Let's begin with the surface the binder covers. On this DUF126 domain-containing protein, loops carrying acidic, polar and aromatic side chains lie beside a helical patch that is largely hydrophobic.

Here is the target: MPCLQGRALIAGEIAAPAAVSRVGFNPFASFCDQFDGGIDTAVCGDPQNAELFGEPLTGRIVLAPFCVGSTSAGPCWERMAELGLAPAGLLLPGDVDPLTAGGLILADVWLDTPIVCVDRLGPELLDRVETGDELRVGRDGVVSW

And here is the starting antibody Fv: VH: QVQLQESGPGLVKPSETLSLTCTVSGFSSIFVSVHWVRQAPGKGLEWLGVIDHDDDIYYNTPFTSRLTISVDTSKNQFSLKLSSVTAADTAVYYCARGSGNYFSHWGQGTLVTVSS VL: EIVLTQSPDFQSVTPKEKVTITCRASQSVGMYLHWYQQKPDQSPKLLIKHAYLLQSGIPSRFSGSGSGTDFTLTINSLEAEDAATYYCQQSIDYPYTFGQGTKLEIK

Predicted structure:
Amino acid sequence: MPCLQGRALIAGEIAAPAAVSRVGFNPFASFCDQFDGGIDTAVCGDPQNAELFGEPLTGRIVLAPFCVGSTSAGPCWERMAELGLAPAGLLLPGDVDPLTAGGLILADVWLDTPIVCVDRLGPELLDRVETGDELRVGRDGVVSW
Amino acid sequence: QVQLQESGPGLVKPSETLSLTCTVSGFSSIFVSVHWVRQAPGKGLEWLGVIDHDDDIYYNTPFTSRLTISVDTSKNQFSLKLSSVTAADTAVYYCARGSGNYFSHWGQGTLVTVSS
Amino acid sequence: EIVLTQSPDFQSVTPKEKVTITCRASQSVGMYLHWYQQKPDQSPKLLIKHAYLLQSGIPSRFSGSGSGTDFTLTINSLEAEDAATYYCQQSIDYPYTFGQGTKLEIK
Repeated sequence: MPCLQGRALIAGEIAAPAAVSRVGFNPFASFCDQFDGGIDTAVCGDPQNAELFGEPLTGRIVLAPFCVGSTSAGPCWERMAELGLAPAGLLLPGDVDPLTAGGLILADVWLDTPIVCVDRLGPELLDRVETGDELRVGRDGVVSW
Repeated sequence: QVQLQESGPGLVKPSETLSLTCTVSGFSSIFVSVHWVRQAPGKGLEWLGVIDHDDDIYYNTPFTSRLTISVDTSKNQFSLKLSSVTAADTAVYYCARGSGNYFSHWGQGTLVTVSS
Repeated sequence: EIVLTQSPDFQSVTPKEKVTITCRASQSVGMYLHWYQQKPDQSPKLLIKHAYLLQSGIPSRFSGSGSGTDFTLTINSLEAEDAATYYCQQSIDYPYTFGQGTKLEIK
């Protein structure tokens, strides 16, 4: 089983299907109308994300080259965690941006609803993993598929 | 559980200012965009403007000189003022909440009649 | 300003029929096209967002398709409660605009 070592920004042990974006993941656009809750599963609502548009995100592991969007990115992740609608994890080849990191840390520490985050994984996963493939993440930041 | 409620006088005299309030409840305070839309009797829907979650305000072009949209964040109340009204401004006025660009939640609407 | 033209303006329909309503934009709106239903004396209700994403709570007999300039709302097996006026709305650019509406009545 192939594996890669990244940096465990938000540590946890998860296994779930991948949701793969080969363009930047915009949490505001993707979670947009679902910040109010009242649903069981969040579905990606970003029409600029051809791969994920219409795909369920709740409980999946999002793999993307980076996150994009407004200064509201951190609050988007935090709100989805609060609602129990967030992805199980976020995997990035490079460094997570500070706004996303802030929201993930608040979800972990203040809400006790962690979204597992491993960054600095390098570009290989985006070449090897498709949406629906099972990903496993260890607390040490090892990702296997 | 998201609710929007328009309120204001139902009758306004020509040349005066139409003032409406939209009270919003039942959702997270982040990402609140409130749009105003009106519908003249027997006619279609007309977008008037928005105050978005960053408090940026945009107006439909014909209304830029007459329309003021504002928010009182201490009360979660959104306001619309339309000055120099005529009979053509008689309509049902809606506030609508969107998480960006479509209107997932609408108020009941309030009819405003412009008449002497 | 982006003009949305719906067709037909009015249609008298029989229950259980398939109904198709079109919306044509004066310039490309990409996938930023949304559909609403409005029953008499009620507020509009969102049906379809971003051309084909069904809003939560909307029956599966409703579907949307299209991109760019040409869009379609389909009701696969019309029910009596679907008698209403239907509007398309674009959100690619301000000002946001609505189509003129399509009124469906039951025969």

Numbering runs sequentially along each chain. The heavy chain meets the target around Asp33, Phe35, Asp36 and Pro75, while the light chain covers Pro47, Gln48 and Phe53. Every complex we look at is modeled, and every outcome is a prediction rather than a measurement. Each variant is made from the best design so far, our baseline, and compared with it.

## Heavy-chain F31W

If the binder takes on heavy-chain F31W, its engagement with the target will likely be impaired. Phe31, in CDR-H1, nestles among target Phe28, Phe35, Ser72, Pro75 and Cys76. Tryptophan may be too bulky here, but the variant has no reliable pose to confirm that.

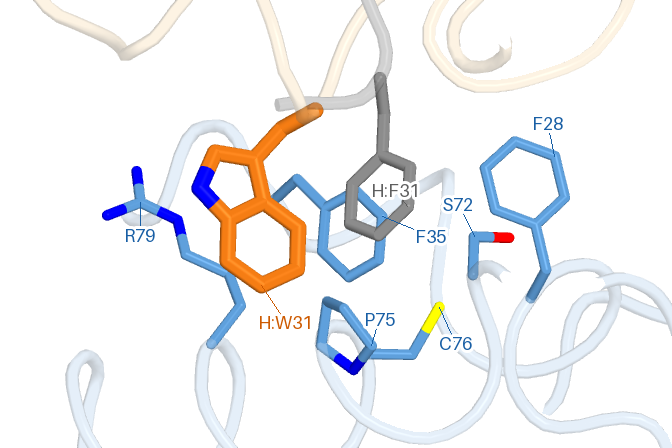
Heavy-chain F31W, with the old side chain gray, the new one orange, and target residues including Phe28, Phe35 and Pro75 blue. The close-ups each come from a single predicted structure, whose polar contacts are dashed; only those that persist from model to model count as bonds in the text.

## Heavy-chain F31N

For heavy-chain F31N, the prediction is essentially unchanged affinity. Asparagine merely grazes target Phe28, and heavy-chain Ser99 loses its hydrogen bond to the target's Cys32 backbone. Heavy-chain Ile30 now reaches target Phe35, which may compensate. We keep the baseline.

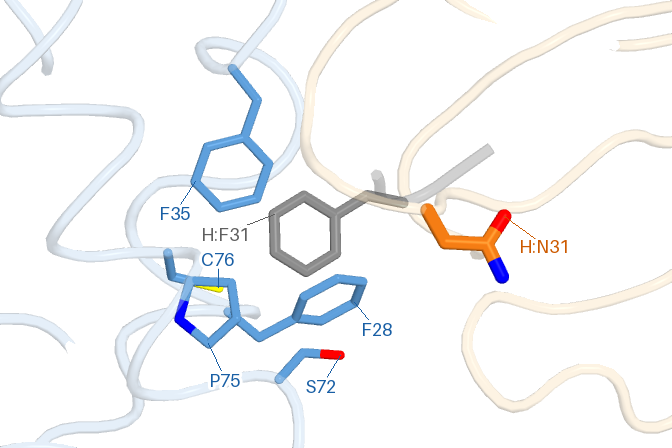
Heavy-chain F31N beside target Phe28, Phe35 and Pro75.

## Heavy-chain Y102I, light-chain L53V

Heavy-chain Y102I with light-chain L53V is a predicted regression from the baseline. Tyr102, in CDR-H3, hydrogen-bonds to target Asp33, and Leu53, in CDR-L2, rests on target Phe53. Isoleucine cannot make that bond and valine has less reach, but the new pose is uncertain and we cannot separate their effects.

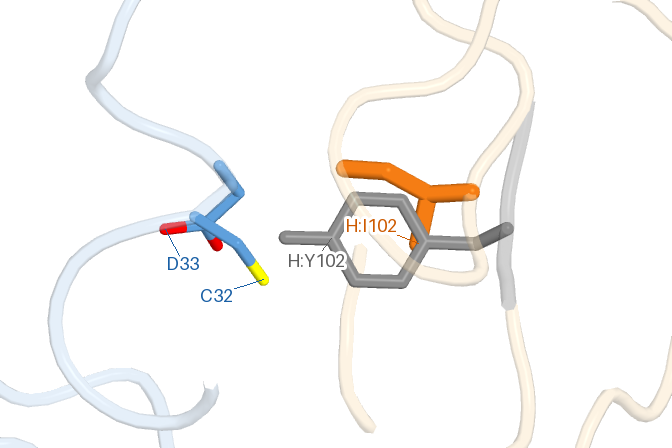
Heavy-chain Y102I beside target Cys32 and Asp33.

## Heavy-chain V32Y

With heavy-chain V32Y, predicted binding improves greatly. Valine at this CDR-H1 position makes no lasting contact. Tyrosine lies against target Asp33, Phe35 and Asp36, hydrogen-bonding to the Asp36 side chain and the backbones of Phe35 and Asp36. Its long ring and terminal hydroxyl seem well matched to this loop.

Elsewhere, heavy-chain Asp54 gains a hydrogen bond to target Thr71, and heavy-chain Arg97 a salt bridge to target Asp33. Some contacts go, including that of heavy-chain Phe31 with target Phe28. This becomes our baseline.

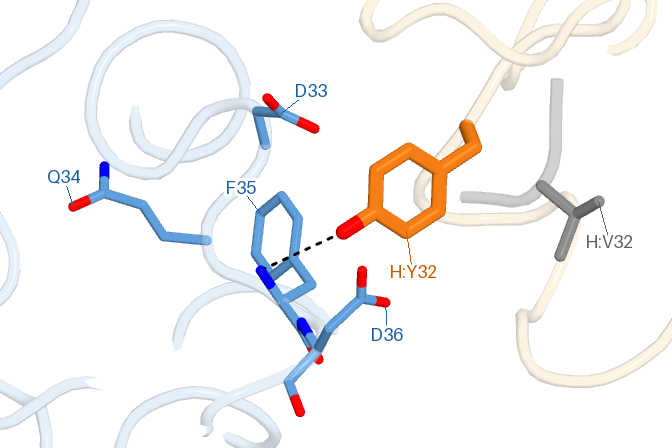
Heavy-chain V32Y beside target Asp33, Phe35 and Asp36.

## Heavy-chain F31R, light-chain L53V

If we combine heavy-chain F31R and light-chain L53V, engagement will likely be preserved. Arginine gives up the ring's packing on target Phe35, Pro75, Cys76 and Arg79, and heavy-chain Tyr32 loses its hydrogen bonds. Perhaps offsetting this, heavy-chain Ile30 picks up target Phe28, Phe35 and Cys76, while the light-chain valine still touches target Phe53. The baseline stays.

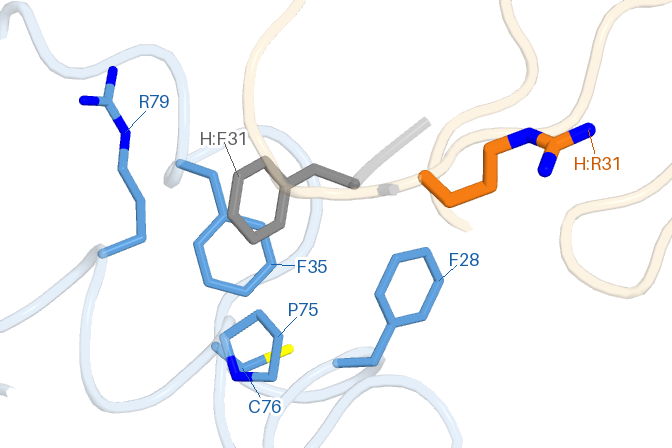
Heavy-chain F31R with target Phe28, Phe35 and Arg79.

## Heavy-chain D54S and Y102R

For heavy-chain D54S with Y102R, the prediction is a large loss of affinity. The original residues hydrogen-bond to target Thr71 and Asp33, respectively. Arginine might seem a natural partner for aspartate, but this pair yields no dependable pose, so the contacts cannot tell us what fails.

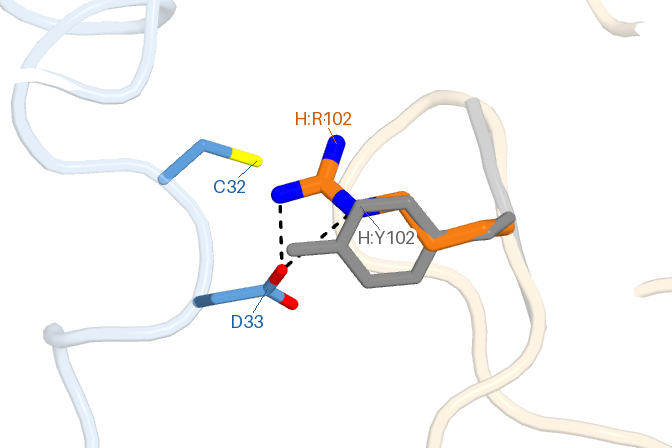
Heavy-chain Y102R with target Cys32 and Asp33.

## Light-chain Y32H

Light-chain Y32H is a computed step back from the baseline. This CDR-L1 tyrosine leans on target Pro47 and Gln48 and hydrogen-bonds to the glutamine. Histidine keeps only the proline contact, probably because it is shorter.

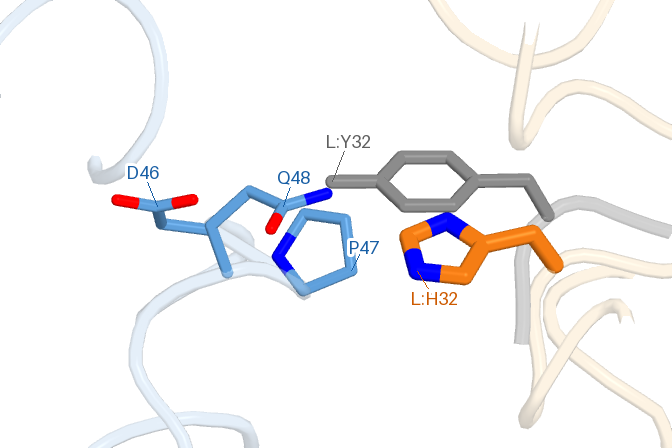
Light-chain Y32H beside target Asp46, Pro47 and Gln48.

## Heavy-chain Y32K

Binding with heavy-chain Y32K is expected to worsen. Lysine finds no stable contact, so the tyrosine's packing and hydrogen bonds disappear, as does the salt bridge from heavy-chain Arg97 to target Asp33. Positive charge alone apparently does not satisfy this acidic loop.

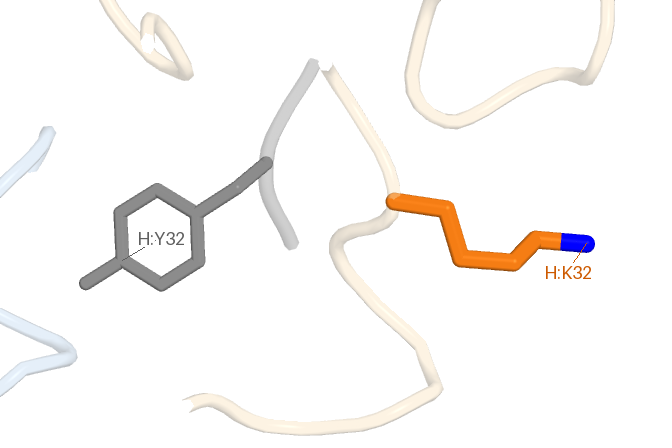
Heavy-chain Y32K, with the old binder laid onto the new pose and no target residue close enough to draw.

## Heavy-chain F31Y, light-chain Y52D

If the binder takes on heavy-chain F31Y and light-chain Y52D, engagement will likely suffer. The new tyrosine retains target Phe35, Pro75 and Arg79 but loses Cys76. In CDR-L2, aspartate hardly reaches target Phe53, where a ring had packed. Either loss could matter.

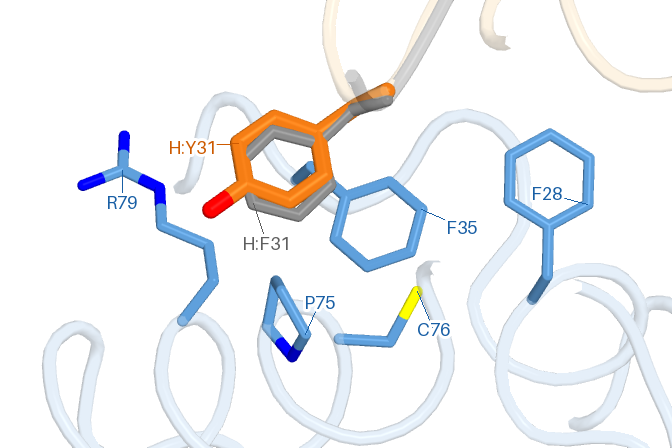
Heavy-chain F31Y among target Phe35, Pro75, Cys76 and Arg79.

## Heavy-chain F31N, alongside Tyr32

For heavy-chain F31N on the present baseline, the prediction is a large loss of affinity. The ring that meets target Phe35, Pro75, Cys76 and Arg79 is gone, and no trustworthy pose emerges. Remember that this mutation was neutral earlier: its cost appears to depend on its neighbors.

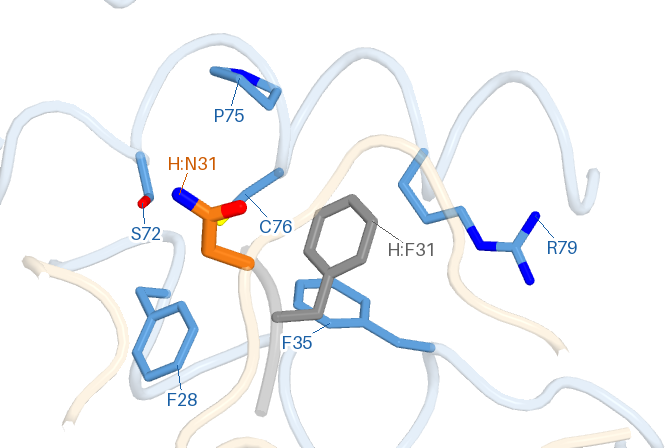
Heavy-chain F31N among target Phe35, Pro75, Cys76 and Arg79.

## Heavy-chain S99V

Heavy-chain S99V is modeled as a regression from the baseline. In CDR-H3, valine still sits against target Cys32 and Asp33, but serine's hydrogen bond to the Asp33 backbone is lost. Heavy-chain Tyr32 also loses its bonds to the target backbone, suggesting that the branched side chain disturbs the nearby fit.

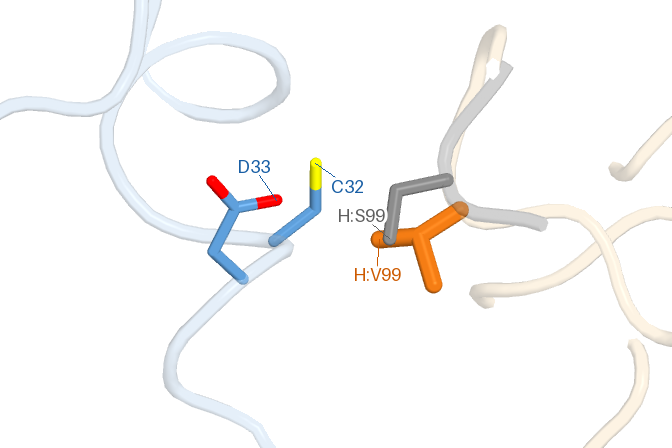
Heavy-chain S99V beside target Cys32 and Asp33.

## Heavy-chain D54E, light-chain M31L

With heavy-chain D54E and light-chain M31L, predicted binding improves. In CDR-H2, the longer glutamate hydrogen-bonds to target Ser70 as well as Thr71. In CDR-L1, leucine settles against target Pro47 and Phe53, where methionine only brushed the proline. Either or both may help, and we carry both forward.

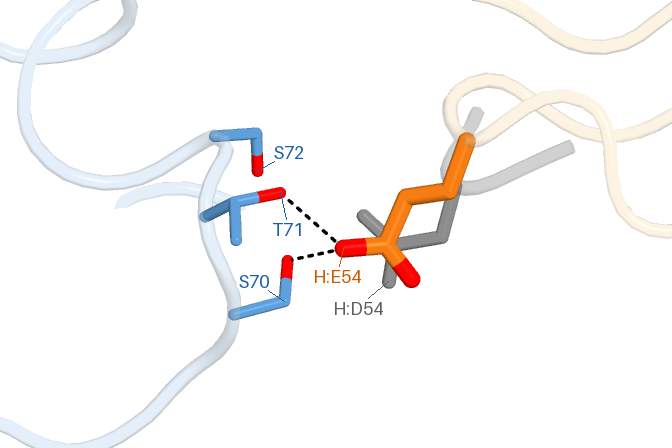
Heavy-chain D54E with target Ser70, Thr71 and Ser72.

## Heavy-chain Y32V and Y102H

If we introduce heavy-chain Y32V and Y102H, engagement will likely be severely impaired. Valine abandons the tyrosine's contacts with target Asp33, Phe35 and Asp36. Histidine still touches Asp33 but makes no hydrogen bond, and heavy-chain Arg97 loses its salt bridge there. Both mutations thus remove bonds to the same loop.

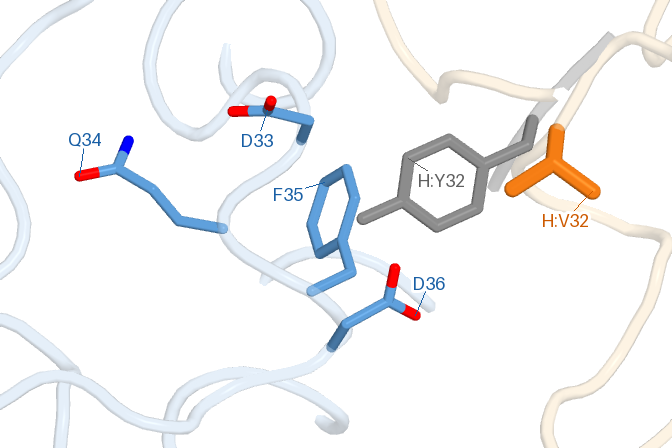
Heavy-chain Y32V with target Asp33, Phe35 and Asp36.

## Light-chain L31Y

For light-chain L31Y, the prediction is a loss of affinity. Leucine contacts both target Pro47 and Phe53, whereas tyrosine only skims Pro47. A compact aliphatic side chain seems to fit this patch better than a larger ring.

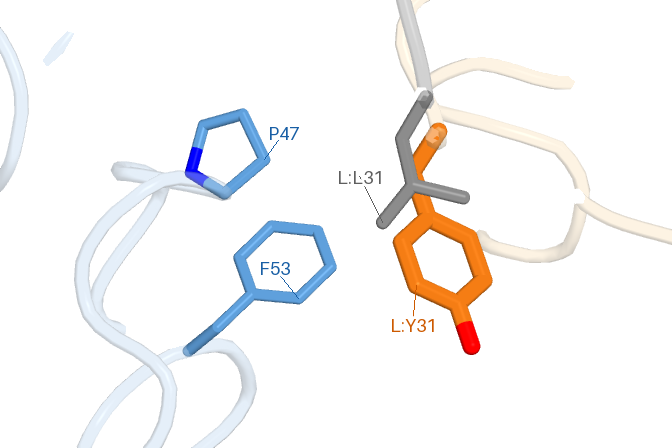
Light-chain L31Y beside target Pro47 and Phe53.

## Heavy-chain S28D and S29L

Heavy-chain S28D with S29L is a predicted improvement on the baseline. Neither CDR-H1 position holds a target contact before or after, so contacts do not explain it. Leucine might steady the loop, or aspartate might feel target Arg79 from a distance, but that is conjecture. Both mutations join the baseline.

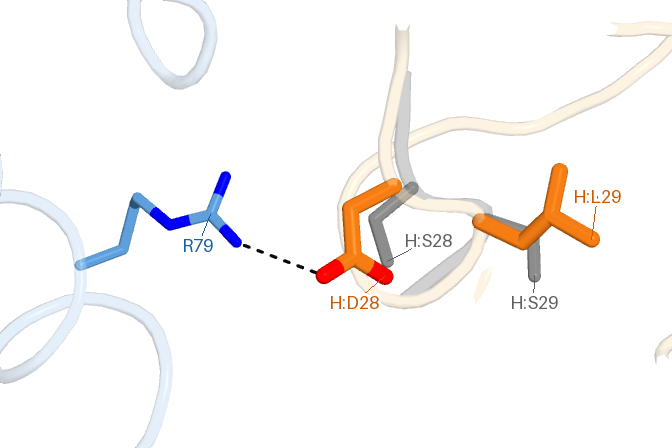
Heavy-chain S28D and S29L with target Arg79.

## Heavy-chain S99R

Binding with heavy-chain S99R is expected to worsen sharply. Arginine actually touches more of the target, adding Phe28 and Phe35 and hydrogen-bonding to the Phe28 and Cys32 backbones. But serine's bond to the target's Asp33 backbone goes, and light-chain Lys49 replaces heavy-chain Arg97 as that aspartate's salt-bridge partner. The extra bulk may disrupt a better arrangement.

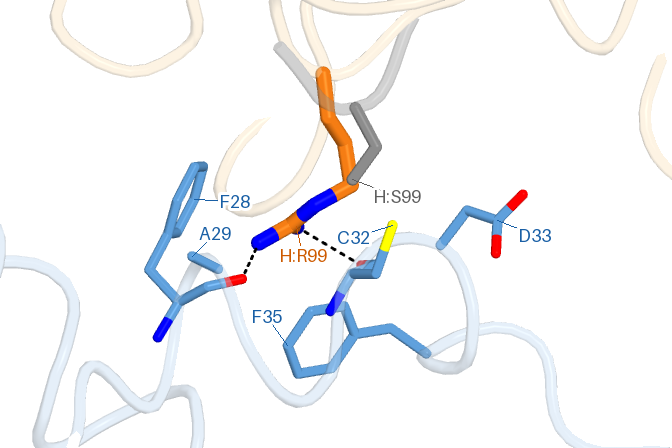
Heavy-chain S99R among target Phe28, Cys32, Asp33 and Phe35.

## Heavy-chain F31E and Y102N

For heavy-chain F31E with Y102N, the prediction is a steep loss of affinity. Glutamate brings charge to the mostly hydrophobic site around target Phe35 and Pro75, and asparagine is much shorter than the tyrosine that bonds to target Asp33. Both are plausible costs, though we have no reliable pose to check.

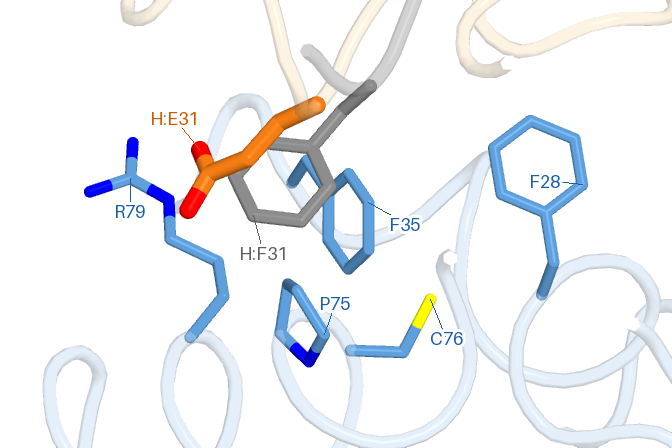
Heavy-chain F31E with target Phe35, Pro75, Cys76 and Arg79.

## What the predictions favor

Our best design carries heavy-chain S28D, S29L, V32Y and D54E, plus light-chain M31L. It is predicted to bind far better than the start, and its interface is modeled with confidence.

Here is its sequence: VH: QVQLQESGPGLVKPSETLSLTCTVSGFDLIFYSVHWVRQAPGKGLEWLGVIDHEDDIYYNTPFTSRLTISVDTSKNQFSLKLSSVTAADTAVYYCARGSGNYFSHWGQGTLVTVSS VL: EIVLTQSPDFQSVTPKEKVTITCRASQSVGLYLHWYQQKPDQSPKLLIKHAYLLQSGIPSRFSGSGSGTDFTLTINSLEAEDAATYYCQQSIDYPYTFGQGTKLEIK

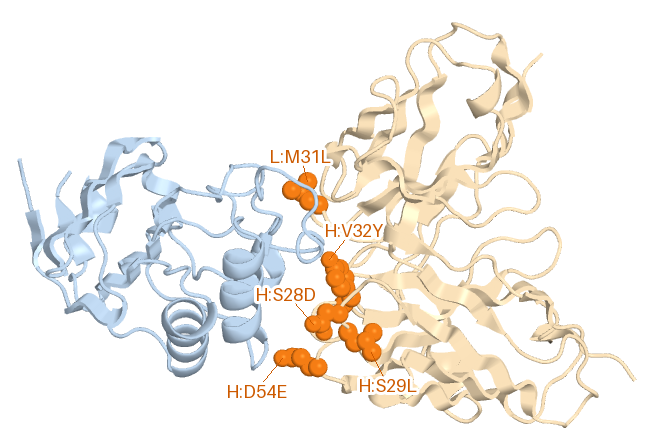
The whole final complex, with the target pale blue, the binder pale orange, and side chains that differ from the start as orange spheres.

So what does this target want? At its acidic loop, the predictions favor heavy-chain Tyr32 above all, since it both packs and hydrogen-bonds. Supporting it in the heavy chain are a small, polar Ser99, Arg97 bridging target Asp33 and Asp36, and Tyr102, although that tyrosine was only ever replaced alongside another mutation.

Around the helical patch, they favor heavy-chain Phe31, which no replacement beats, and heavy-chain Glu54 reaching target Ser70 and Thr71. Across target Pro47, Gln48 and Phe53, they favor light-chain Leu31 and Tyr52 for packing and light-chain Tyr32 for its hydrogen bond. Heavy-chain Glu54 and light-chain Leu31 earn their place as a pair, as do heavy-chain Asp28 and Leu29.

The predictions argue against lysine or valine at heavy-chain position 32, tryptophan at heavy-chain 31, bulk at heavy-chain 99, and tyrosine at light-chain 31. On this surface, a complementary charge or a larger footprint is not enough: expected affinity is best where side chains fit closely and preserve the bonds to the acidic loop.